The target was a GemA/Gp16 family phage protein from Rhodobacterales, possibly a single domain of it. The site was a largely helical surface mixing hydrophobic and acidic side chains, with a basic loop alongside, and the binder was an antibody Fv.

Target: DPRPETENGRVNSTTKSPQKRGDYQRPGMASFAQIELIRDLWHEHTHGKAGEEQLNLWLERCWKISSLRFLEATVAPKVITALKAMKARAA

Starting design: VH: EVQLQQSGPVLVKPGASVKISCKASGYTFTDDFMHWVRQSNGKSLEWIGRIYPEVGYTSYKHNFKDKASLTVDKSSSTAYMELHSLTSEDSAVYYCARDNFMYWGQGTTLTVSS VL: QAVVTQESALTTSPGETVTLTCRSSTGGGSSHQTFNWVQEKPDHLFTGLIAGTDYRQPGVPARFSGSLIGDKAALTITGAQTEDEAIYFCALAPYPYRVFGGGTKLTVL

Co-folded model of the target and the binder:
């Protein structure tokens, strides 16, 4: 059930897991580096107060993707661009 | 097939700045972070920071934030690290590395001597 | 600030199984960390072996394997060879930093 909002004003202390290399080496999916960059940008946008659960909720709501491991290579650059725009506004 | 070719050794005086290059080939330069690491006389490795070339995103270890500046030239597939206000404590071998340290450059020896 | 601890030295013999370990001070019992393993051979020759705790790089001999045992990462060499004599570093990859251990010198006699 995707949320209608992209705002993240609450800290969720739960982080699902560190990114494993093997999980993201499937053909057609975002590279490990793209996933790491997305996590970096999310961390900066939320000032470290929101973890992967909140990121996955945002992905599902805004991008119809249930989690980072399902992010396709052709979509990853667009997600990165969106996160950069969010970070720039918050600065 | 992946190659990271670094610029040659550098000898400079204290207070100088230097720019070390790392030319990449054998993969799509813009699709991966480039990391920078140094190895000092004590054999330890220190992570300095990384840059994601496509968008120019940089991240630095806190103690290197004012010491190092990372840039790229996407057209030549070359990453650069500029080191500022050098002291003898900065003498080390500096490496570029990609794919989370799976591929390394040959190293650039920096000697800062009064 | 995380501190990554490795054995300073280990000695093994050809054909033996040896395990190198790597522990993070911030990850005492945590399953949220990943570790990369890198081999340094003479004249500053660095080669990546294991990414993401357990993913062996293409071209790395099958005798090398990575695992996570509790709060420690392990690099196991099953059937060590004399050419495996080297210094092995682990790197912790917690966002936003990378932290290296002090390295383990492996001697194969």
């Amino acid at each position: 059930d995707p949320r209608p909002e992209t705002e993240n004003g609450r800290v969720n202390s739960t982080t699902k897991s560190p990114q494993k290399r093997g999980d993201y080496q499937r053909p057609g999916m975002a590279s490990f580096a793209q996933i790491e960059l997305i996590r970096d940008l999310w961390h900066e946008h939320t000032h470290g107060k929101a973890g992967e659960e909140q990121l996955n909720l945002w992905l599902e709501r805004c991008w119809k993707i249930s989690s980072l491991r399902f992010l396709e290579a052709t979509v990853a650059p667009k997600v990165i661009t969106a996160l950069k725009a969010m970070k720039a506004r918050a600065a | 097939e992946v190659q990271l070719q670094q610029s040659g050794p550098v000898l400079v005086k204290p207070g100088a700045s230097v720019k070390i290059s790392c030319k990449a080939s054998g993969y799509t330069f813009t699709d991966d972070f480039m990391h920078w690491v140094r190895q000092s006389n004590g054999k330890s490795l220190e992570w300095i920071g990384r840059i994601y070339p496509e968008v120019g995103y940089t991240s630095y270890k806190h103690n290197f934030k004012d010491k190092a500046s990372l840039t790229v030239d996407k057209s030549s597939s070359t990453a650069y690290m500029e080191l500022h206000s050098l002291t003898s404590e900065d003498s080390a071998v500096y490496y570029c590395a990609r794919d989370n340290f799976m591929y390394w450059g040959q190293g650039t020896t920096l000697t800062v001597s009064s | 600030q995380a501190v990554v601890t490795q054995e300073s030295a280990l000695t093994t013999s050809p054909g033996e199984t040896v395990t190198l370990t790597c522990r993070s001070s911030t990850g005492g019992g945590s399953s949220h960390q990943t570790f990369n393993w890198v081999q340094e051979k003479p004249d500053h020759l660095f080669t990546g072996l294991i990414a993401g705790t357990d993913y062996r790089q293409p071209g790395v001999p099958a005798r090398f394997s990575g695992s996570l045992i509790g709060d420690k990462a392990a690099l196991t060499i099953t059937g060590a060879q004399t050419e495996d004599e080297a210094i092995y570093f682990c790197a912790l990859a917690p966002y936003p930093y990378r932290v290296f251990g002090g390295g383990t010198k492996l001697t194969v006699l």

Every structure and outcome here was computed, and none was measured. Numbering runs sequentially along each chain. Binder residues are marked VH or VL, and unmarked residues belong to the target. Each step was compared with the incumbent, the best design up to that point.

## Step 1

VH F33→D replaced a ring lying against A33, E36 and L37. VL H32→Y changed a residue grazing T15 to S17, VL Y55→Q one resting on R21, and VL Y95→Q one touching D40 and H43. The set was predicted to destabilize the complex greatly and was discarded. No reliable pose emerged, perhaps because three interface rings went at once.

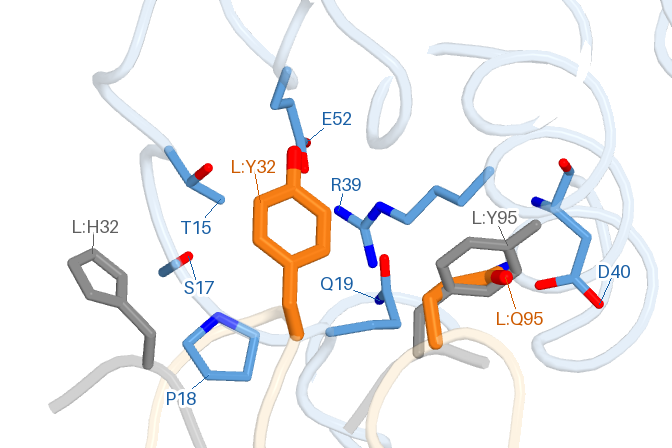
VL H32→Y and VL Y95→Q are overlaid on the earlier pose near target Q19, R39, D40 and E52, with old side chains gray, new ones orange and target residues blue. These views use one predicted model apiece and draw its polar contacts as dashes; the text follows the consensus of the predictions, so the two can differ.

## Step 2

VH Y52→F altered a contact with A33 and L37, and VL Q57→M a faint one with R21. VH T30→A and VL P96→F changed residues without steady partners. Predicted to stabilize the complex, all four were carried forward.

In a shifted pose, VL F96 lay against D40, L41 and E44 and hydrogen-bonded to D40 through its backbone, which proline, lacking an amide hydrogen, cannot do as a donor. VH F52 added Q34, VL M57 settled on R21, and VH A30 stayed free. The new contacts plausibly outweighed losses that included the salt bridge from VH R50 to E36.

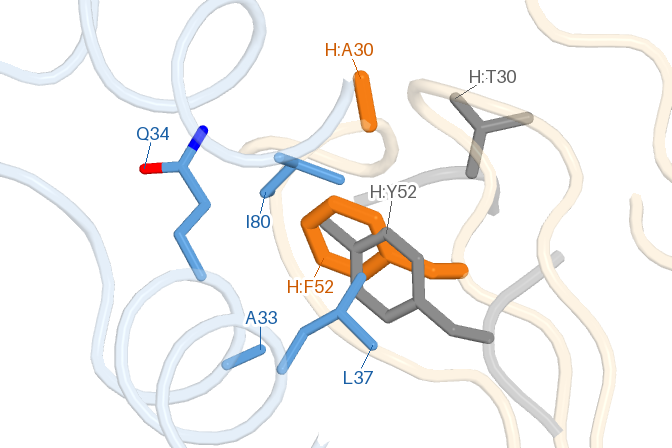
VH Y52→F and VH T30→A are shown with target A33, Q34, L37 and I80.

## Step 3

VH D31→E and VH D32→N changed a backbone bond partner of S31 and a contact with A33. VL S31→Y enlarged a residue grazing Q19, and VL R98→Y removed a salt bridge to E36. A large destabilization was predicted, so the incumbent stayed. The variant could not be placed confidently, though leaving E36 without its countercharge may have contributed.

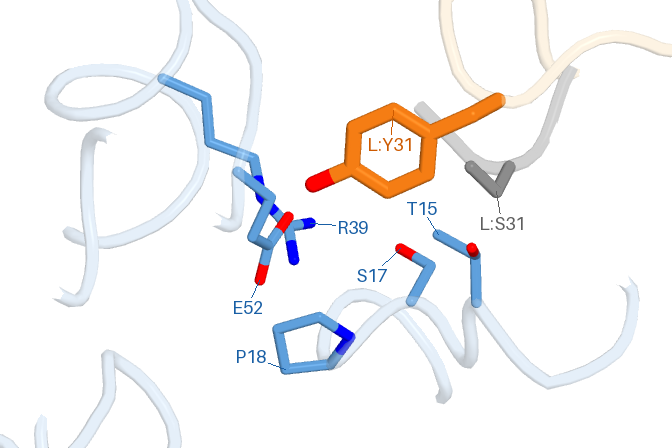
VL S31→Y is overlaid on the earlier pose near target S17, P18, R39 and E52.

## Step 4

This step combined VH F33→T (on A33 and L37), VH R50→L (paired with D40), VH N100→T (hydrogen-bonded to E36) and VL Y55→D (on R21). It was predicted to destabilize the complex severely and was dropped. As the pose shifted, VH T33 held only L37, VH L50 lost steady contact and VL D55 moved to F32, while VH T100 still bonded to E36. The lost salt bridge and thinner hydrophobic cover were likely costs.

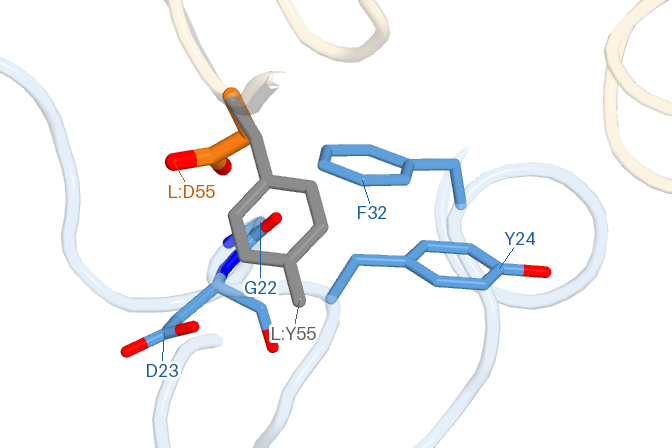
VL Y55→D is shown near target G22, D23, Y24 and F32, with the old binder overlaid on the new pose.

## Step 5

VH E54→G removed a side chain touching Q34 and P77, and VH D99→N neutralized the partner of R21. VL H32→Y enlarged a residue skimming Q19, R39 and E52, while VL F96→G removed the ring on D40, L41 and E44. Predicted stability was about unchanged, and the incumbent remained.

VH G54 lost contact, but VH N99 bonded to the G22 backbone, and VL Y32 engaged R39 and E52. VL G96 kept the backbone bond to D40. Gains may have offset losses.

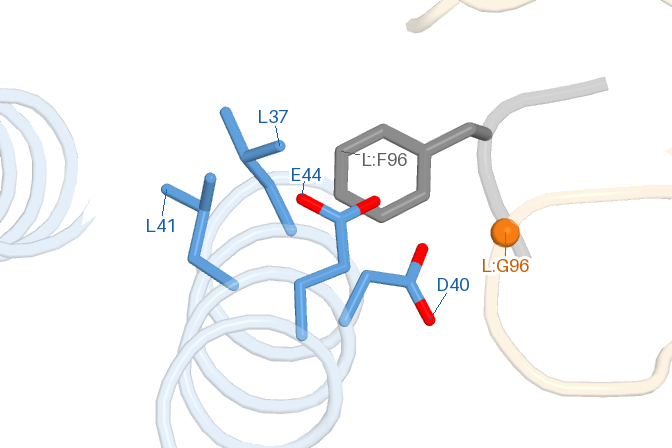
VL F96→G is shown with target L37, D40, L41 and E44.

## Step 6

VH R50→G deleted the salt bridge to D40, VH E54→N changed the contact with Q34 and P77, and VH M102→E charged a residue barely reaching R21. The trio was rejected, being predicted to destabilize the complex heavily, and gave no dependable pose. Since VH E54 had been expendable in step 5, suspicion fell more on the other mutations.

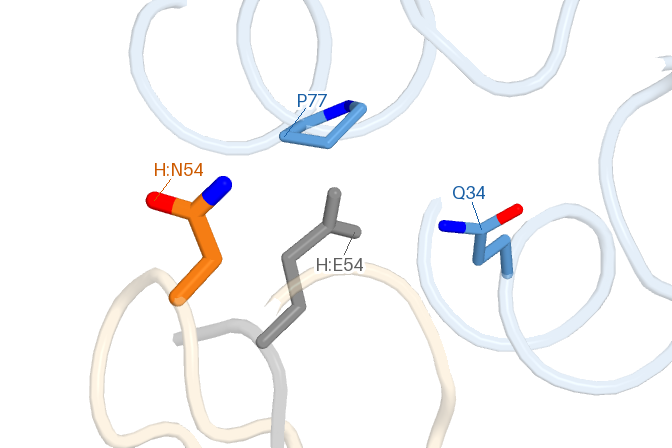
VH E54→N is shown with target Q34 and P77.

## Step 7

The mutations were VH D32→S (on A33), VH E54→K (on Q34 and P77), VH Y57→R (on L37, L41 and K84) and VL A51→P (on R21). They were predicted to destabilize the complex and were not kept. The binder adopted a different pose, with VH S32 barely reaching A33, VH K54 free and VL P51 on F32. VH R57 paired with D40 and E44 but approached the like-charged K87, so its new salt bridges apparently could not pay for the rearrangement.

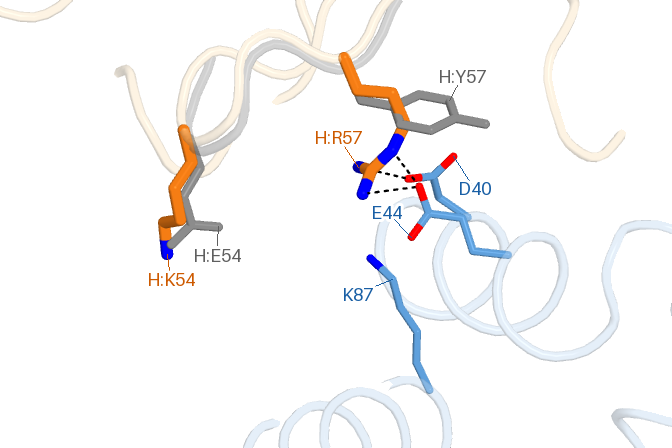
VH Y57→R and VH E54→K are shown near target D40, E44 and K87, with the old binder overlaid on the new pose.

## Step 8

VH F52→Y restored the hydroxyl beside A33, Q34 and L37, and VH E54→D shortened the contact with Q34 and P77. VL S31→K changed a residue skimming Q19, and VL F96→L one lying on D40, L41 and E44. With little predicted change in stability, the incumbent stood. Both VH positions let go of Q34, and VL K31 remained peripheral. VL L96 kept the backbone bond and touched D40, H43 and E44, suggesting that a ring was unnecessary there.

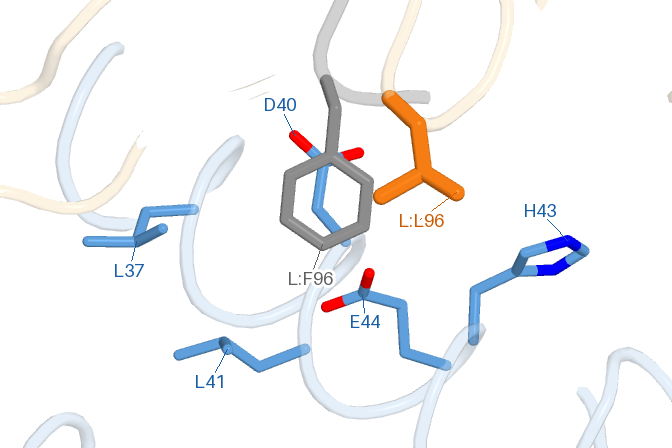
VL F96→L is shown with target L37, D40, L41, H43 and E44.

## Step 9

VH N100→D and VL R98→P changed the hydrogen bond and salt bridge partners of E36, while VL D54→Y replaced an acid paired with K20. The complex was predicted to be destabilized, and the variant was set aside. Neither VL replacement made steady contact, and VH D100 put negative charge beside E36. Repulsion and the missing salt bridges probably both mattered.

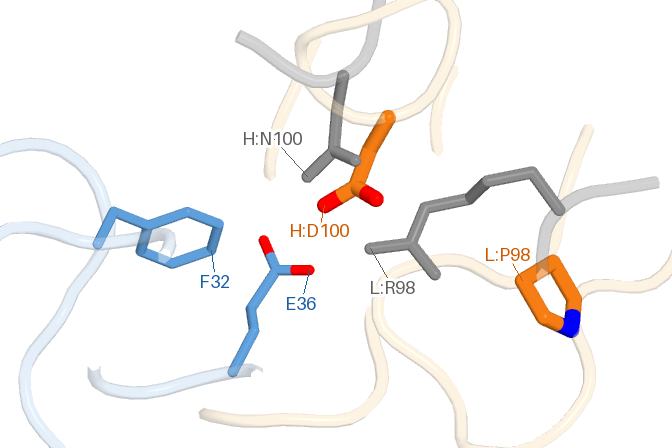
VH N100→D and VL R98→P are shown with target F32 and E36.

## Step 10

VH D31→I changed the backbone partner of S31, VH F33→Q the ring on A33 and L37, and VH V55→N a faint contact with I80. Strong destabilization was predicted, leaving the incumbent in place. No credible pose was found, but polar replacements facing hydrophobic residues offered a possible explanation.

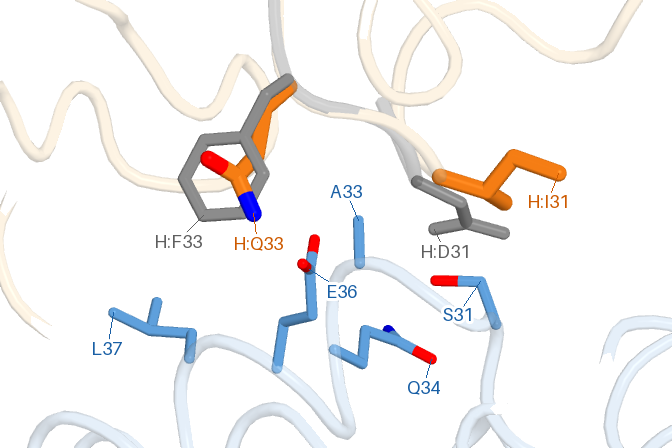
VH F33→Q and VH D31→I are overlaid on the earlier pose near target S31, A33, Q34, E36 and L37.

## Step 11

Three rings changed: VL Y55→T (on R21), VL Y95→S (on R39, D40 and H43) and VL F96→H (on D40, L41 and E44). This was predicted to destabilize the complex and went no further. VL T55 still touched R21, but VL S95 only grazed D40, and VL H96 met H43 without the backbone bond. A looser hold by VL CDR3 around D40 was the likely cause.

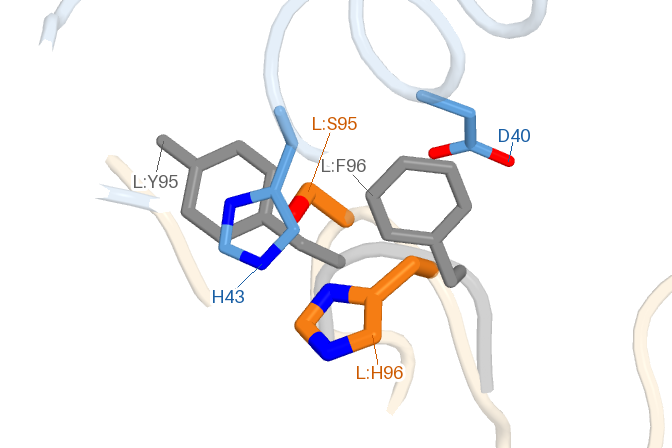
VL F96→H and VL Y95→S are shown near target D40 and H43, with the old binder overlaid on the new pose.

## Step 12

VH F33→L altered the contact with A33 and L37, while VH N100→S and VL R98→P changed both polar partners of E36. The prediction was a sharply destabilized complex with no trustworthy pose, so nothing was kept. Disturbing E36 may have sufficed, leaving the effect of leucine unclear.

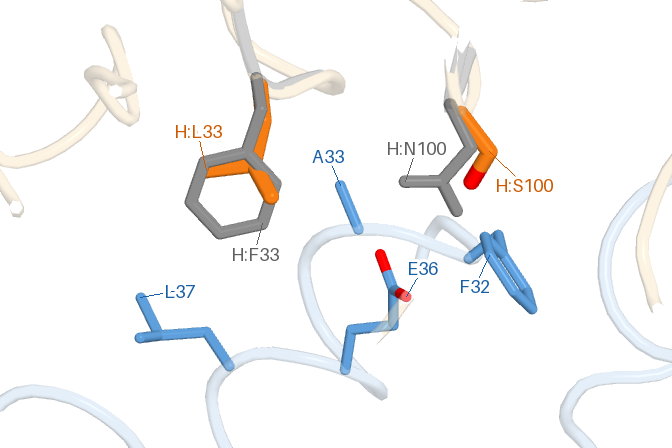
VH F33→L and VH N100→S are overlaid on the earlier pose near target F32, A33, E36 and L37.

## Step 13

VH F33→Y and VH F52→W enlarged the rings on A33 and L37, and VH D99→E lengthened the partner of R21. Although chemically conservative, the mutations were predicted to destabilize the complex greatly and were abandoned. Crowding was possible, but there was no reliable pose to confirm it.

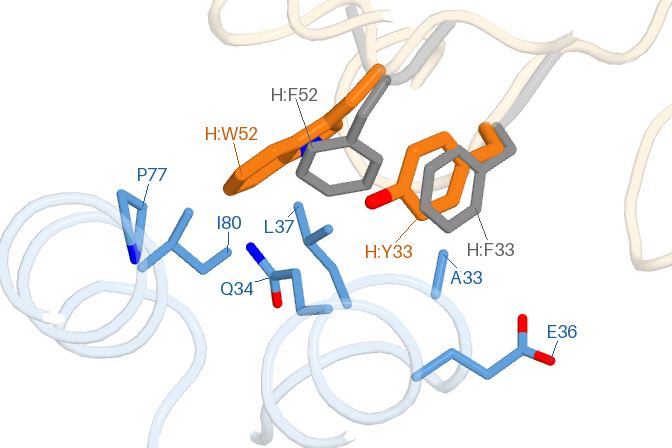
VH F52→W and VH F33→Y are overlaid on the earlier pose near target A33, Q34, E36, L37 and I80.

## Step 14

VH D31→V changed the backbone partner of S31, VL H32→Y the light contact with Q19, R39 and E52, and VL F96→L the ring on D40, L41 and E44. Together they were predicted to stabilize the complex, and the variant became the incumbent.

VH V31 kept its backbone bond and added side-chain contact with S31 and Q34. VL Y32 lay against R39 and E52, while VL L96 retained D40 and E44. Broader packing at both edges probably helped, although no mutation was tested alone.

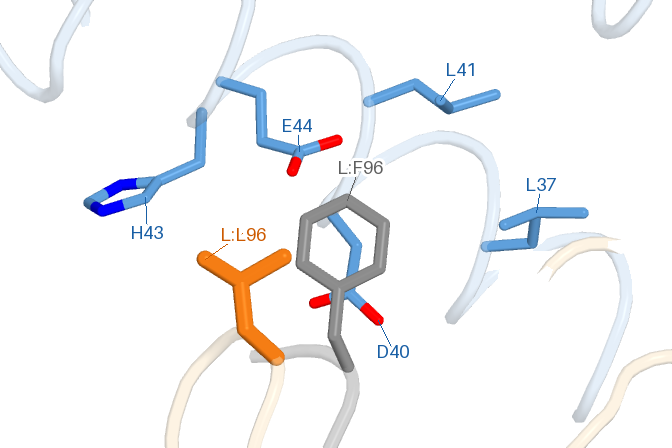
VL F96→L is shown with target L37, D40, L41, H43 and E44.

## Step 15

This step joined VH Y57→N (on L37, L41 and E44), VL A51→P (on R21), VL Y55→N (on R21 and G22) and VL L96→M (on D40 and E44). Stability was predicted to be much the same, and the incumbent was retained. VH N57 kept only L37, VL P51 and VL N55 left R21, and VL M96 held D40 with its backbone bond intact. The contacts did not explain why these losses cost so little.

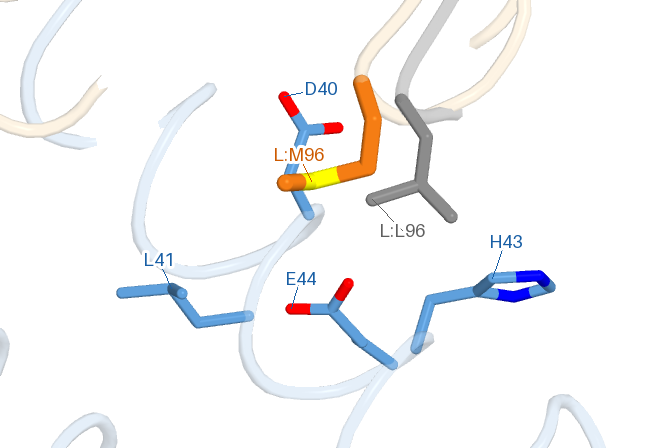
VL L96→M is shown with target D40, L41, H43 and E44.

## What the predictions favored

The best design came from step 14 and carried VH T30→A, D31→V and Y52→F with VL H32→Y, Q57→M and P96→L. Its complex was predicted to be far more stable than the starting one, with moderate confidence in the interface.

Final design: VH: EVQLQQSGPVLVKPGASVKISCKASGYTFAVDFMHWVRQSNGKSLEWIGRIFPEVGYTSYKHNFKDKASLTVDKSSSTAYMELHSLTSEDSAVYYCARDNFMYWGQGTTLTVSS VL: QAVVTQESALTTSPGETVTLTCRSSTGGGSSYQTFNWVQEKPDHLFTGLIAGTDYRMPGVPARFSGSLIGDKAALTITGAQTEDEAIYFCALAPYLYRVFGGGTKLTVL

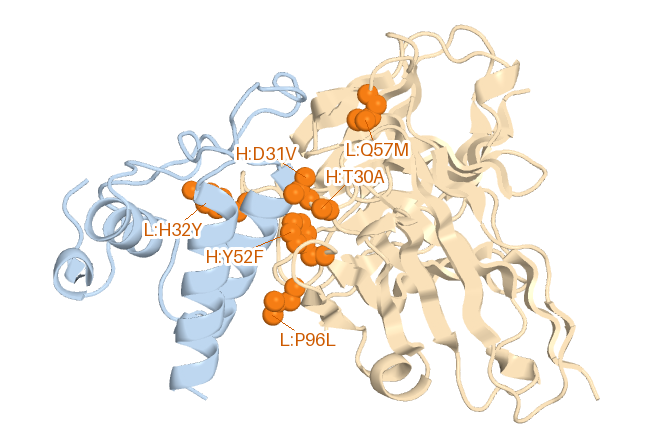
The final complex is shown with the target pale blue, the binder pale orange and side chains differing from the start as orange spheres.

Because mutations always came in groups, preferences at single positions remained inferences. The predictions favored phenylalanine at VH 33 and a similarly sized ring at VH 52 over the A33 and L37 patch. They favored meeting the acids with VH R50 at D40, and with VL R98 and neutral VH N100 at E36. Every variant that altered VH F33 or one of those three polar residues fared worse.

Around D40 and H43, the preference was for tyrosine at VL 95 and a backbone hydrogen bond from VL 96, where leucine served and several other side chains were tolerated. Valine at VH 31 and tyrosine at VL 32 suited the edges, while VH 54, VH 57 and VL 55 allowed more freedom. The changes to avoid were acid beside E36, loss of either arginine, and polar or bulkier replacements over A33 and L37.